Side-chain replacements in an antibody Fv against a glutathione S-transferase C-terminal domain protein

The target is a glutathione S-transferase C-terminal domain-containing protein from Gammaproteobacteria: MAFSQTDPNNYLHSQSANALPEMLAMITQFDTEFKGLLERYRCAKRYHEPTLTTDRQACEQYISKLELRLIQHQYLISNHPSLADLALMPFIRQFARVERQWYLQAPYPKLRQWLNHYLQSKMFTKVMAQYPLWLETKQDYIFGHGQ

The starting Fv has a heavy chain (HC) and a light chain (LC), each numbered sequentially: VH: QVQLPESGPRLVKPSETLSLTCSVSGESISGSDYFWTWIRQHPGKGLEWIGNIHSSGRAIYSPSLKTRLTISIDTSKNQFYLRLNSATAADTAVYYCARDVFYDVSTFVIFLGMDVWGQGTTVTVSS VL: DIVMTQSPLSLPVTPGEPASISCRSSQSLLLLNGSSGLDWYLQKPGQSPQLLIYLASNRASGVPDRFSGSGSGTYFTLKISRVEAEDVGVYYCMQNFNMRPTFGQGTKVEIK

In silico complex, binder last:
Amino acid sequence: MAFSQTDPNNYLHSQSANALPEMLAMITQFDTEFKGLLERYRCAKRYHEPTLTTDRQACEQYISKLELRLIQHQYLISNHPSLADLALMPFIRQFARVERQWYLQAPYPKLRQWLNHYLQSKMFTKVMAQYPLWLETKQDYIFGHGQ
Amino acid sequence: QVQLPESGPRLVKPSETLSLTCSVSGESISGSDYFWTWIRQHPGKGLEWIGNIHSSGRAIYSPSLKTRLTISIDTSKNQFYLRLNSATAADTAVYYCARDVFYDVSTFVIFLGMDVWGQGTTVTVSS
Amino acid sequence: DIVMTQSPLSLPVTPGEPASISCRSSQSLLLLNGSSGLDWYLQKPGQSPQLLIYLASNRASGVPDRFSGSGSGTYFTLKISRVEAEDVGVYYCMQNFNMRPTFGQGTKVEIK
């Protein structure tokens, strides 16, 4: 309720009954499932484990789903930015840095365009300042302390 | 009965643009669970995926052709298109359109294969 | 890209006998649900390709039960239990693991 009155860009998609539950389900799935897979992949690269490709491929199952969403519309939920885009960006940024050269050639061109948009945007910094308490709570749930 | 006839010029001069149309009949191209796909086959060679497009208008291209390739869709005409700029003899091939079916499972996507193919059209690039 | 390697590249057969084609991928095709993103296609002489098998082991609609697919991960097999004359053509495996599918080189099946 109060967020929709202070949400001028409609990140919650308050006019769609299914949008917020879908956003929260996606964010929860990444925090509870993808986060562990990503940490395995990062550790495999760091310590030169023979499982590197397999650990990456487990992440790629989730990455392919995001690519499919971005093939269907410009942002993760719709053609407009949402809370899902803001919340998932840190996970994808970390993924993209593990094997940078592979990522640049990987079959996820829409995801690369999407991530580059947010990494180069000064508006992301302004949005975080505009919604500090609500977004910090959601990012702390996802990342532990909002970083 | 879904059918995917390909059409366009069968002879293209070098440096010109190779342009093909895939006409979808028997169903709407606007279905959300399909990638509308272009495949080619060089003389005496195997199959090569070159790109696809979703009814959203968003396309993915083979890296080897990306700089010359455009795939587009017109949902009002129930058609999708291939344009390959700066054609050379190496682009001589049979070109197929196909429908690739995907299934959205809550955690990930599964591809169920290219279940409908066009009959193919031979394009020759020569002077 | 994921490289798909078929063996053999040429397979002469006698009608009524079994045939087997293998396909190996440079990376695992295993999906989180335990299936593998691997298709088999048949291109009969003068025709466009047709889907035979998807997800490594599922027959496409209308495909005779003499065709079967098996395998997981990086190694896959297409079997024809009793070859018929109409089964001649080029068989392709294709990985459908990610958004950039790739084909094997093809196996030409022909009557001895």

Every structure and binding outcome here comes from prediction rather than measurement.

The first candidate has tyrosine in place of HC Ile60 and valine in place of LC Phe97. It is predicted to destabilize the complex severely. In the starting design, HC Ile60 in CDR-H2 rests against target Ile71 and Pro109, while LC Phe97 in CDR-L3 covers target Gln57 and Gln61. The candidate has no reliable pose. Tyrosine may crowd its site, or valine may be too short to reach, and the start remains the working design.

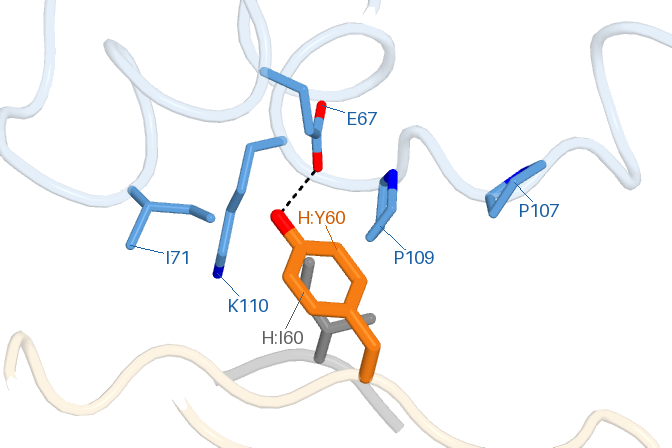
Tyrosine in place of HC Ile60, with the old side chain gray, the new one orange and target residues, including Ile71 and Pro109, blue. These views use one predicted model apiece and draw its polar contacts as dashes; only those that persist from model to model count as bonds in the text.

Next come aspartate in place of HC Phe102 and threonine in place of HC Ser106, both in CDR-H3. The modelled interface deteriorates sharply, and the pair is dropped. HC Phe102 ordinarily lies on target Leu68, and the HC Ser106 backbone hydrogen-bonds to target Lys65. No dependable pose emerges. A charge beside leucine is a plausible cause, though threonine's branching could also disturb the loop.

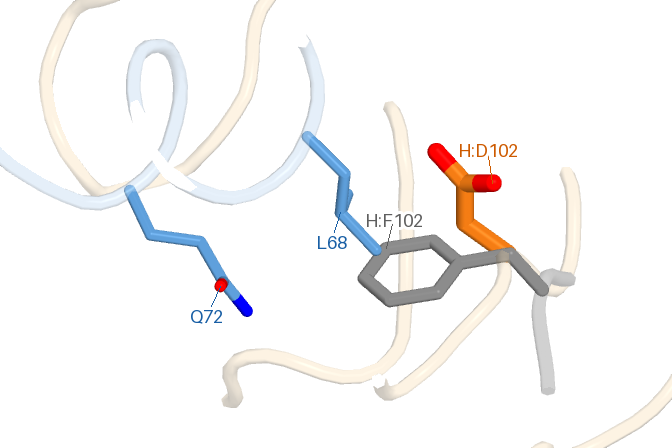
Aspartate in place of HC Phe102, overlaid on the earlier design's pose near target Leu68 and Gln72.

Isoleucine in place of LC Leu32, in CDR-L1, leaves predicted binding essentially unchanged. Both residues touch target Gln61 and hydrogen-bond to it through the backbone. Isoleucine gives up target Tyr62, which HC Phe108 picks up, and LC Met99 loses touch with target Ser64. These shifts seem to balance, and leucine stays.

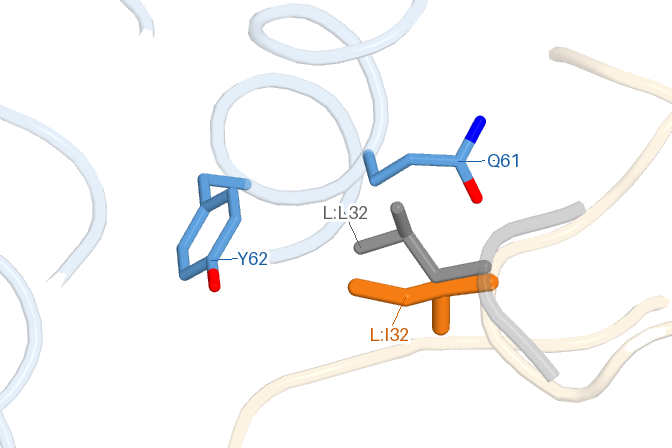
Isoleucine in place of LC Leu32, beside target Gln61 and Tyr62.

Glutamine in place of HC Phe102, together with leucine in place of HC Thr107, is expected to reduce affinity greatly. The original residues meet target Leu68 and Tyr62, respectively, but this candidate cannot be placed with confidence and is discarded. Both polar replacements of HC Phe102 accompany large predicted losses, suggesting a need for hydrophobic cover on target Leu68, although neither is tested alone.

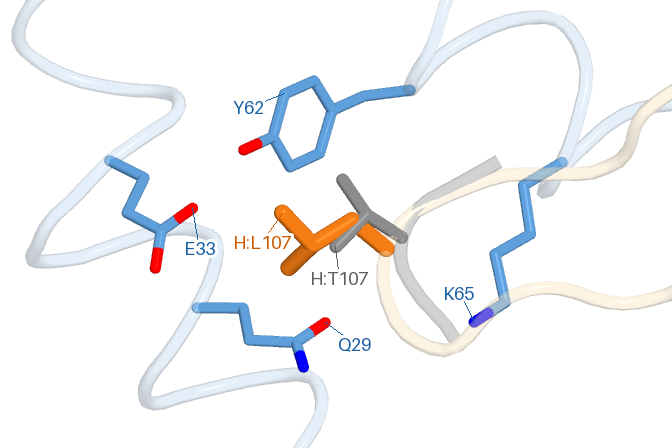
Leucine in place of HC Thr107, with target Gln29, Glu33, Tyr62 and Lys65.

With isoleucine in place of HC His54 and tyrosine in place of HC Phe108, binding is predicted to weaken drastically. HC His54 in CDR-H2 normally sits against target Ile71 and Gln72, and HC Phe108 against target Gln61. Without a trustworthy pose, the loss of a flat ring cannot be separated from the addition of a hydroxyl. Neither replacement is kept.

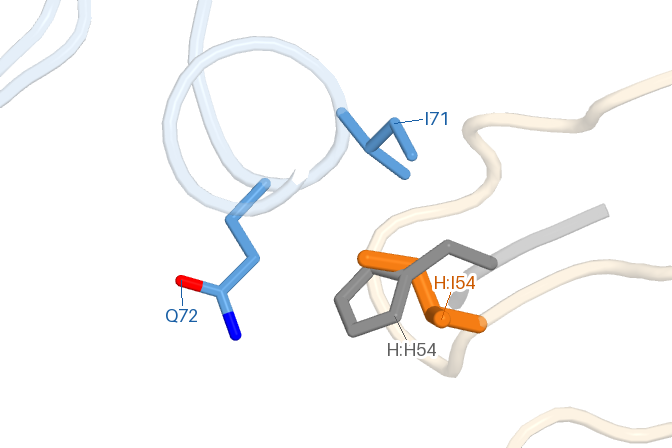
Isoleucine in place of HC His54, near target Ile71 and Gln72.

Glutamate in place of HC Asp104, in CDR-H3, is predicted to stabilize the complex. Aspartate already lies against target Lys65 and forms a salt bridge with it. Glutamate preserves both interactions while reaching target Leu68 and hydrogen-bonding to target Gln72. The LC Leu30 backbone also gains a hydrogen bond to target Gln61. The extra methylene probably supplies useful reach without sacrificing the charge. This becomes the working design.

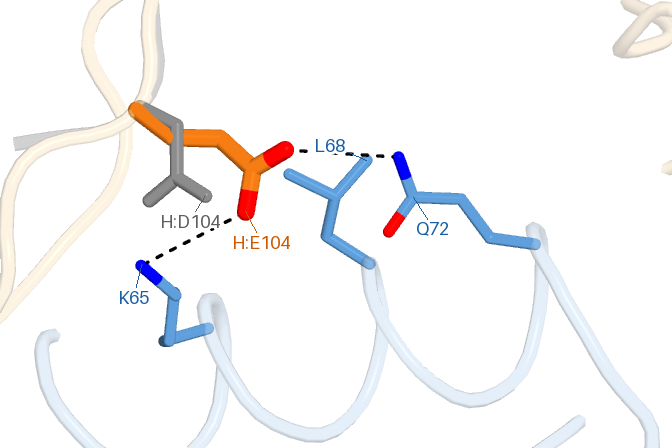
Glutamate in place of HC Asp104, with target Lys65, Leu68 and Gln72.

The next candidate carries proline in place of HC Ser106 and phenylalanine in place of LC Met99. Expected affinity holds about level. HC Ser106 by now only grazes target Gln29 and Lys65, and proline just brushes the lysine. In CDR-L3, phenylalanine retains methionine's contacts with target Ser64, Glu67 and Leu68, and trades target Pro107 for Ile71 and Tyr108. Meanwhile, HC Arg58 stops packing against target Leu70, and the LC Leu30 hydrogen bond disappears. Gains and losses may cancel, and the pair is set aside.

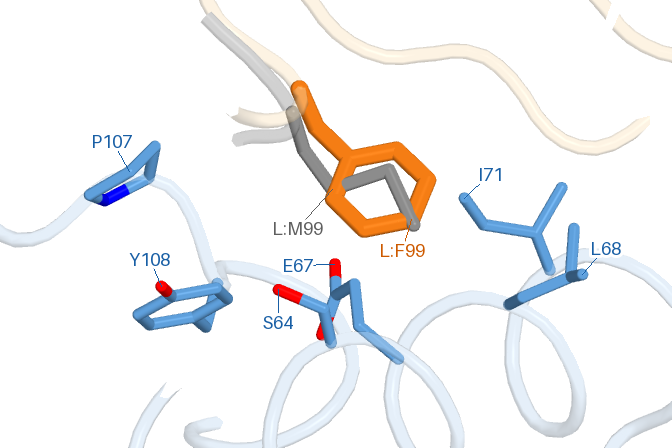
Phenylalanine in place of LC Met99, among target Ser64, Glu67, Leu68, Ile71, Pro107 and Tyr108.

Serine in place of HC Thr107 makes no appreciable difference to the modelled interface. Threonine touches target Tyr62 and, in the working design, hydrogen-bonds to target Gln29. Serine keeps only the tyrosine contact, and the salt bridge from HC Glu104 to target Lys65 also lapses. The contacts do not explain why these losses cost so little. Threonine is retained.

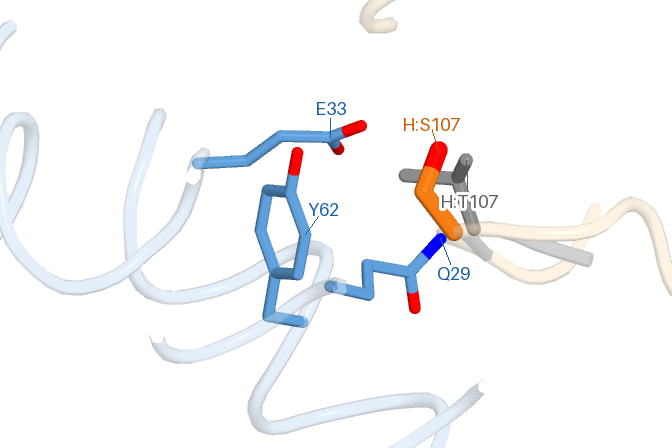
Serine in place of HC Thr107, near target Gln29, Glu33 and Tyr62.

Valine in place of HC Phe35, in CDR-H1, is predicted to weaken binding severely. The phenyl ring spans target Leu68 and Ile71, neighbors on one face of a helix, whereas the valine candidate finds no convincing pose. Because this replacement stands alone, the loss can be assigned to it. Valine is hydrophobic too, so the likely deficit is size and shape. Phenylalanine stays.

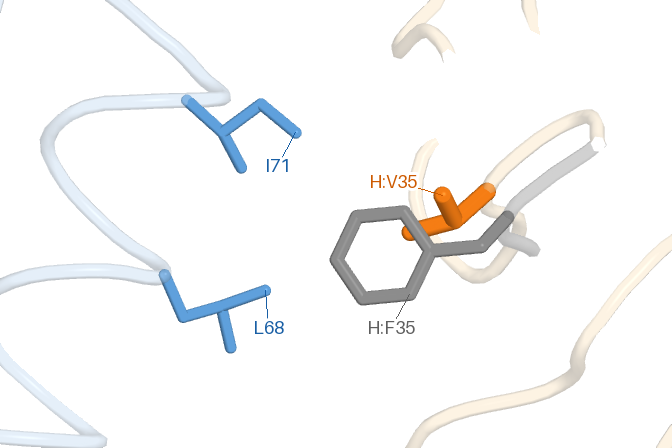
Valine in place of HC Phe35, beside target Leu68 and Ile71.

Methionine in place of HC Ile60, combined with glycine in place of LC Ser28, is expected to reduce affinity. Methionine still meets target Ile71 and Pro109, and glycine preserves the CDR-L1 backbone hydrogen bond to target Gln57. HC Arg58, however, loses its packing against target Leu70. That loss also occurs in an earlier neutral candidate, so it is an incomplete explanation. Added flexibility from either replacement may contribute, and both are dropped.

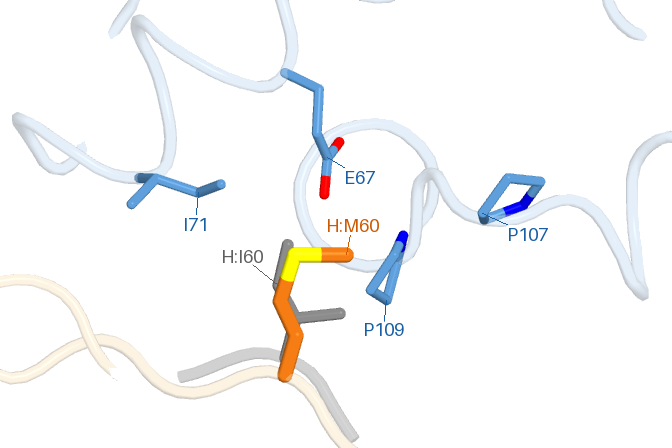
Methionine in place of HC Ile60, with target Glu67, Ile71, Pro107 and Pro109.

With aspartate in place of HC Ala59 and glutamine in place of LC Phe97, the modelled interface deteriorates greatly. HC Ala59 in CDR-H2 normally makes a backbone hydrogen bond to target Lys110, and LC Phe97 lies over target Gln57 and Gln61. The candidate's pose is too uncertain to interpret, and it is not kept. Both candidates lacking the LC Phe97 ring fare poorly, which hints at its value, though each carries another replacement.

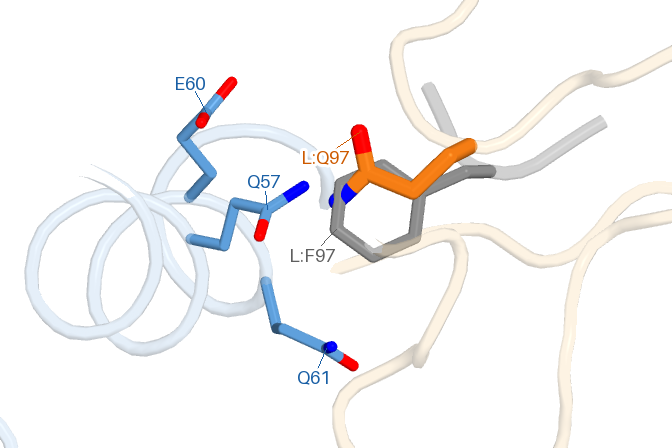
Glutamine in place of LC Phe97, overlaid on the earlier design's pose near target Gln57, Glu60 and Gln61.

Tyrosine in place of HC His54, along with phenylalanine in place of LC Met99, is expected to enhance affinity. Tyrosine meets the same target Ile71 and Gln72 as histidine, with a larger ring. Phenylalanine again exchanges target Pro107 for Ile71 and Tyr108 while holding methionine's other contacts, this time without losses elsewhere. More aromatic surface around target Ile71 may be the benefit. Phenylalanine's earlier pairing was neutral, but neither replacement is isolated, so the credit belongs to the pair. Both enter the working design.

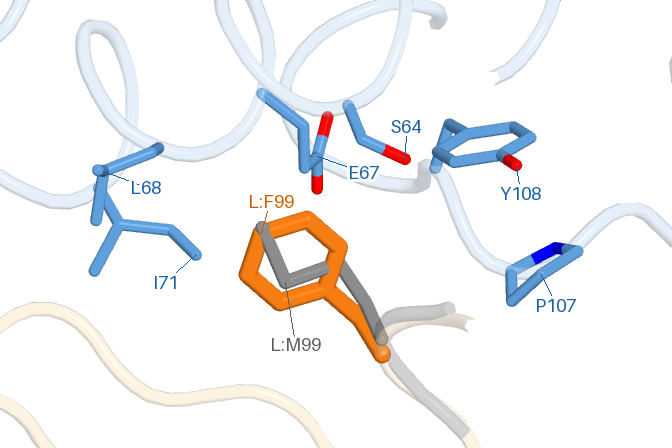
Phenylalanine in place of LC Met99, with target Ser64, Glu67, Leu68, Ile71, Pro107 and Tyr108.

Lysine in place of HC Tyr103 and methionine in place of HC Val105 are together predicted to strengthen binding. Neither tyrosine nor lysine makes a lasting target contact, and methionine simply keeps valine's backbone hydrogen bond to target Lys65. The contacts offer no explanation, although an effect on CDR-H3 conformation is possible. Both are carried forward.

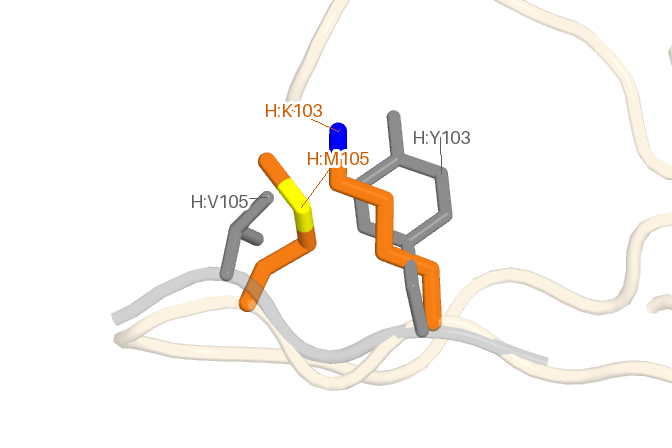
Methionine in place of HC Val105 and lysine in place of HC Tyr103, with no target residue near enough to draw.

Tyrosine in place of LC Phe99, with asparagine in place of LC Arg100, leaves the complex about as stable as before in the prediction. Tyrosine keeps the ring's contacts and adds hydrogen bonds to target Ser64 and the backbones of target Ser64 and Leu68. Arginine had hydrogen-bonded to the backbones of target Gln105 and Ala106 and rested on target Pro107, despite the like charge of nearby target Arg112. Asparagine removes that possible repulsion but merely skims the proline. The effects may offset one another, and the working design stands.

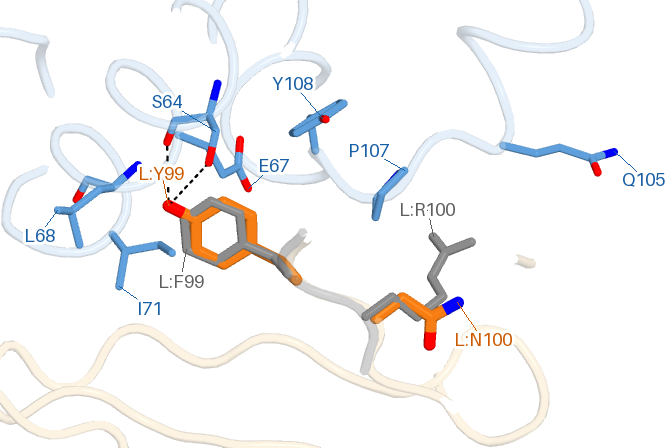
Tyrosine in place of LC Phe99 and asparagine in place of LC Arg100, with target residues including Ser64, Leu68, Gln105 and Pro107.

The best design overall carries HC Tyr54, Lys103, Glu104 and Met105, plus LC Phe99. It has a confidently modelled interface and is predicted to bind far more strongly than the start: VH: QVQLPESGPRLVKPSETLSLTCSVSGESISGSDYFWTWIRQHPGKGLEWIGNIYSSGRAIYSPSLKTRLTISIDTSKNQFYLRLNSATAADTAVYYCARDVFKEMSTFVIFLGMDVWGQGTTVTVSS VL: DIVMTQSPLSLPVTPGEPASISCRSSQSLLLLNGSSGLDWYLQKPGQSPQLLIYLASNRASGVPDRFSGSGSGTYFTLKISRVEAEDVGVYYCMQNFNFRPTFGQGTKVEIK

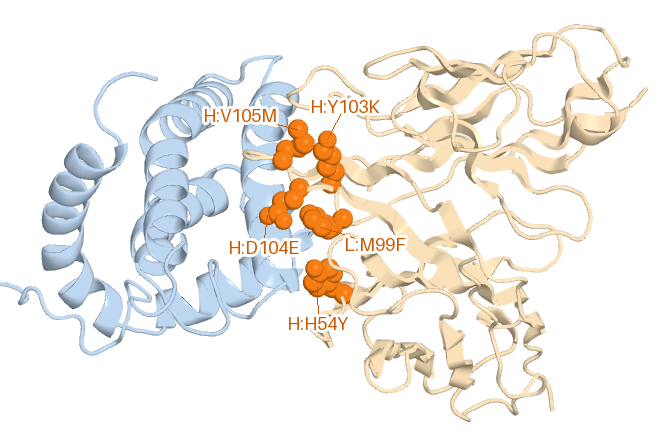
The whole final complex, with the target pale blue, the binder pale orange and side chains that differ from the start as orange spheres.

The predictions favor broad hydrophobic cover over target Leu68 and Ile71. HC Phe35 has the clearest support, joined by HC Phe102, HC Ile60 and the aromatic pair HC Tyr54 and LC Phe99. Beside target Lys65, they prefer glutamate to aspartate at HC 104, with HC Lys103 and Met105 favored together for unclear reasons. Around this core, the best model keeps LC Phe97 against target Gln57, HC Phe108 against target Gln61, and HC Arg58 and LC Arg100 hydrogen-bonded to target backbone. Conservative replacements at LC 32 and HC 107 are tolerated without predicted gain.

The predictions argue most directly against shrinking HC Phe35. With less certainty, since the evidence comes from paired replacements, they also disfavor polar residues at HC 102, removing the ring at HC 54 or LC 97, and tyrosine or methionine at HC 60.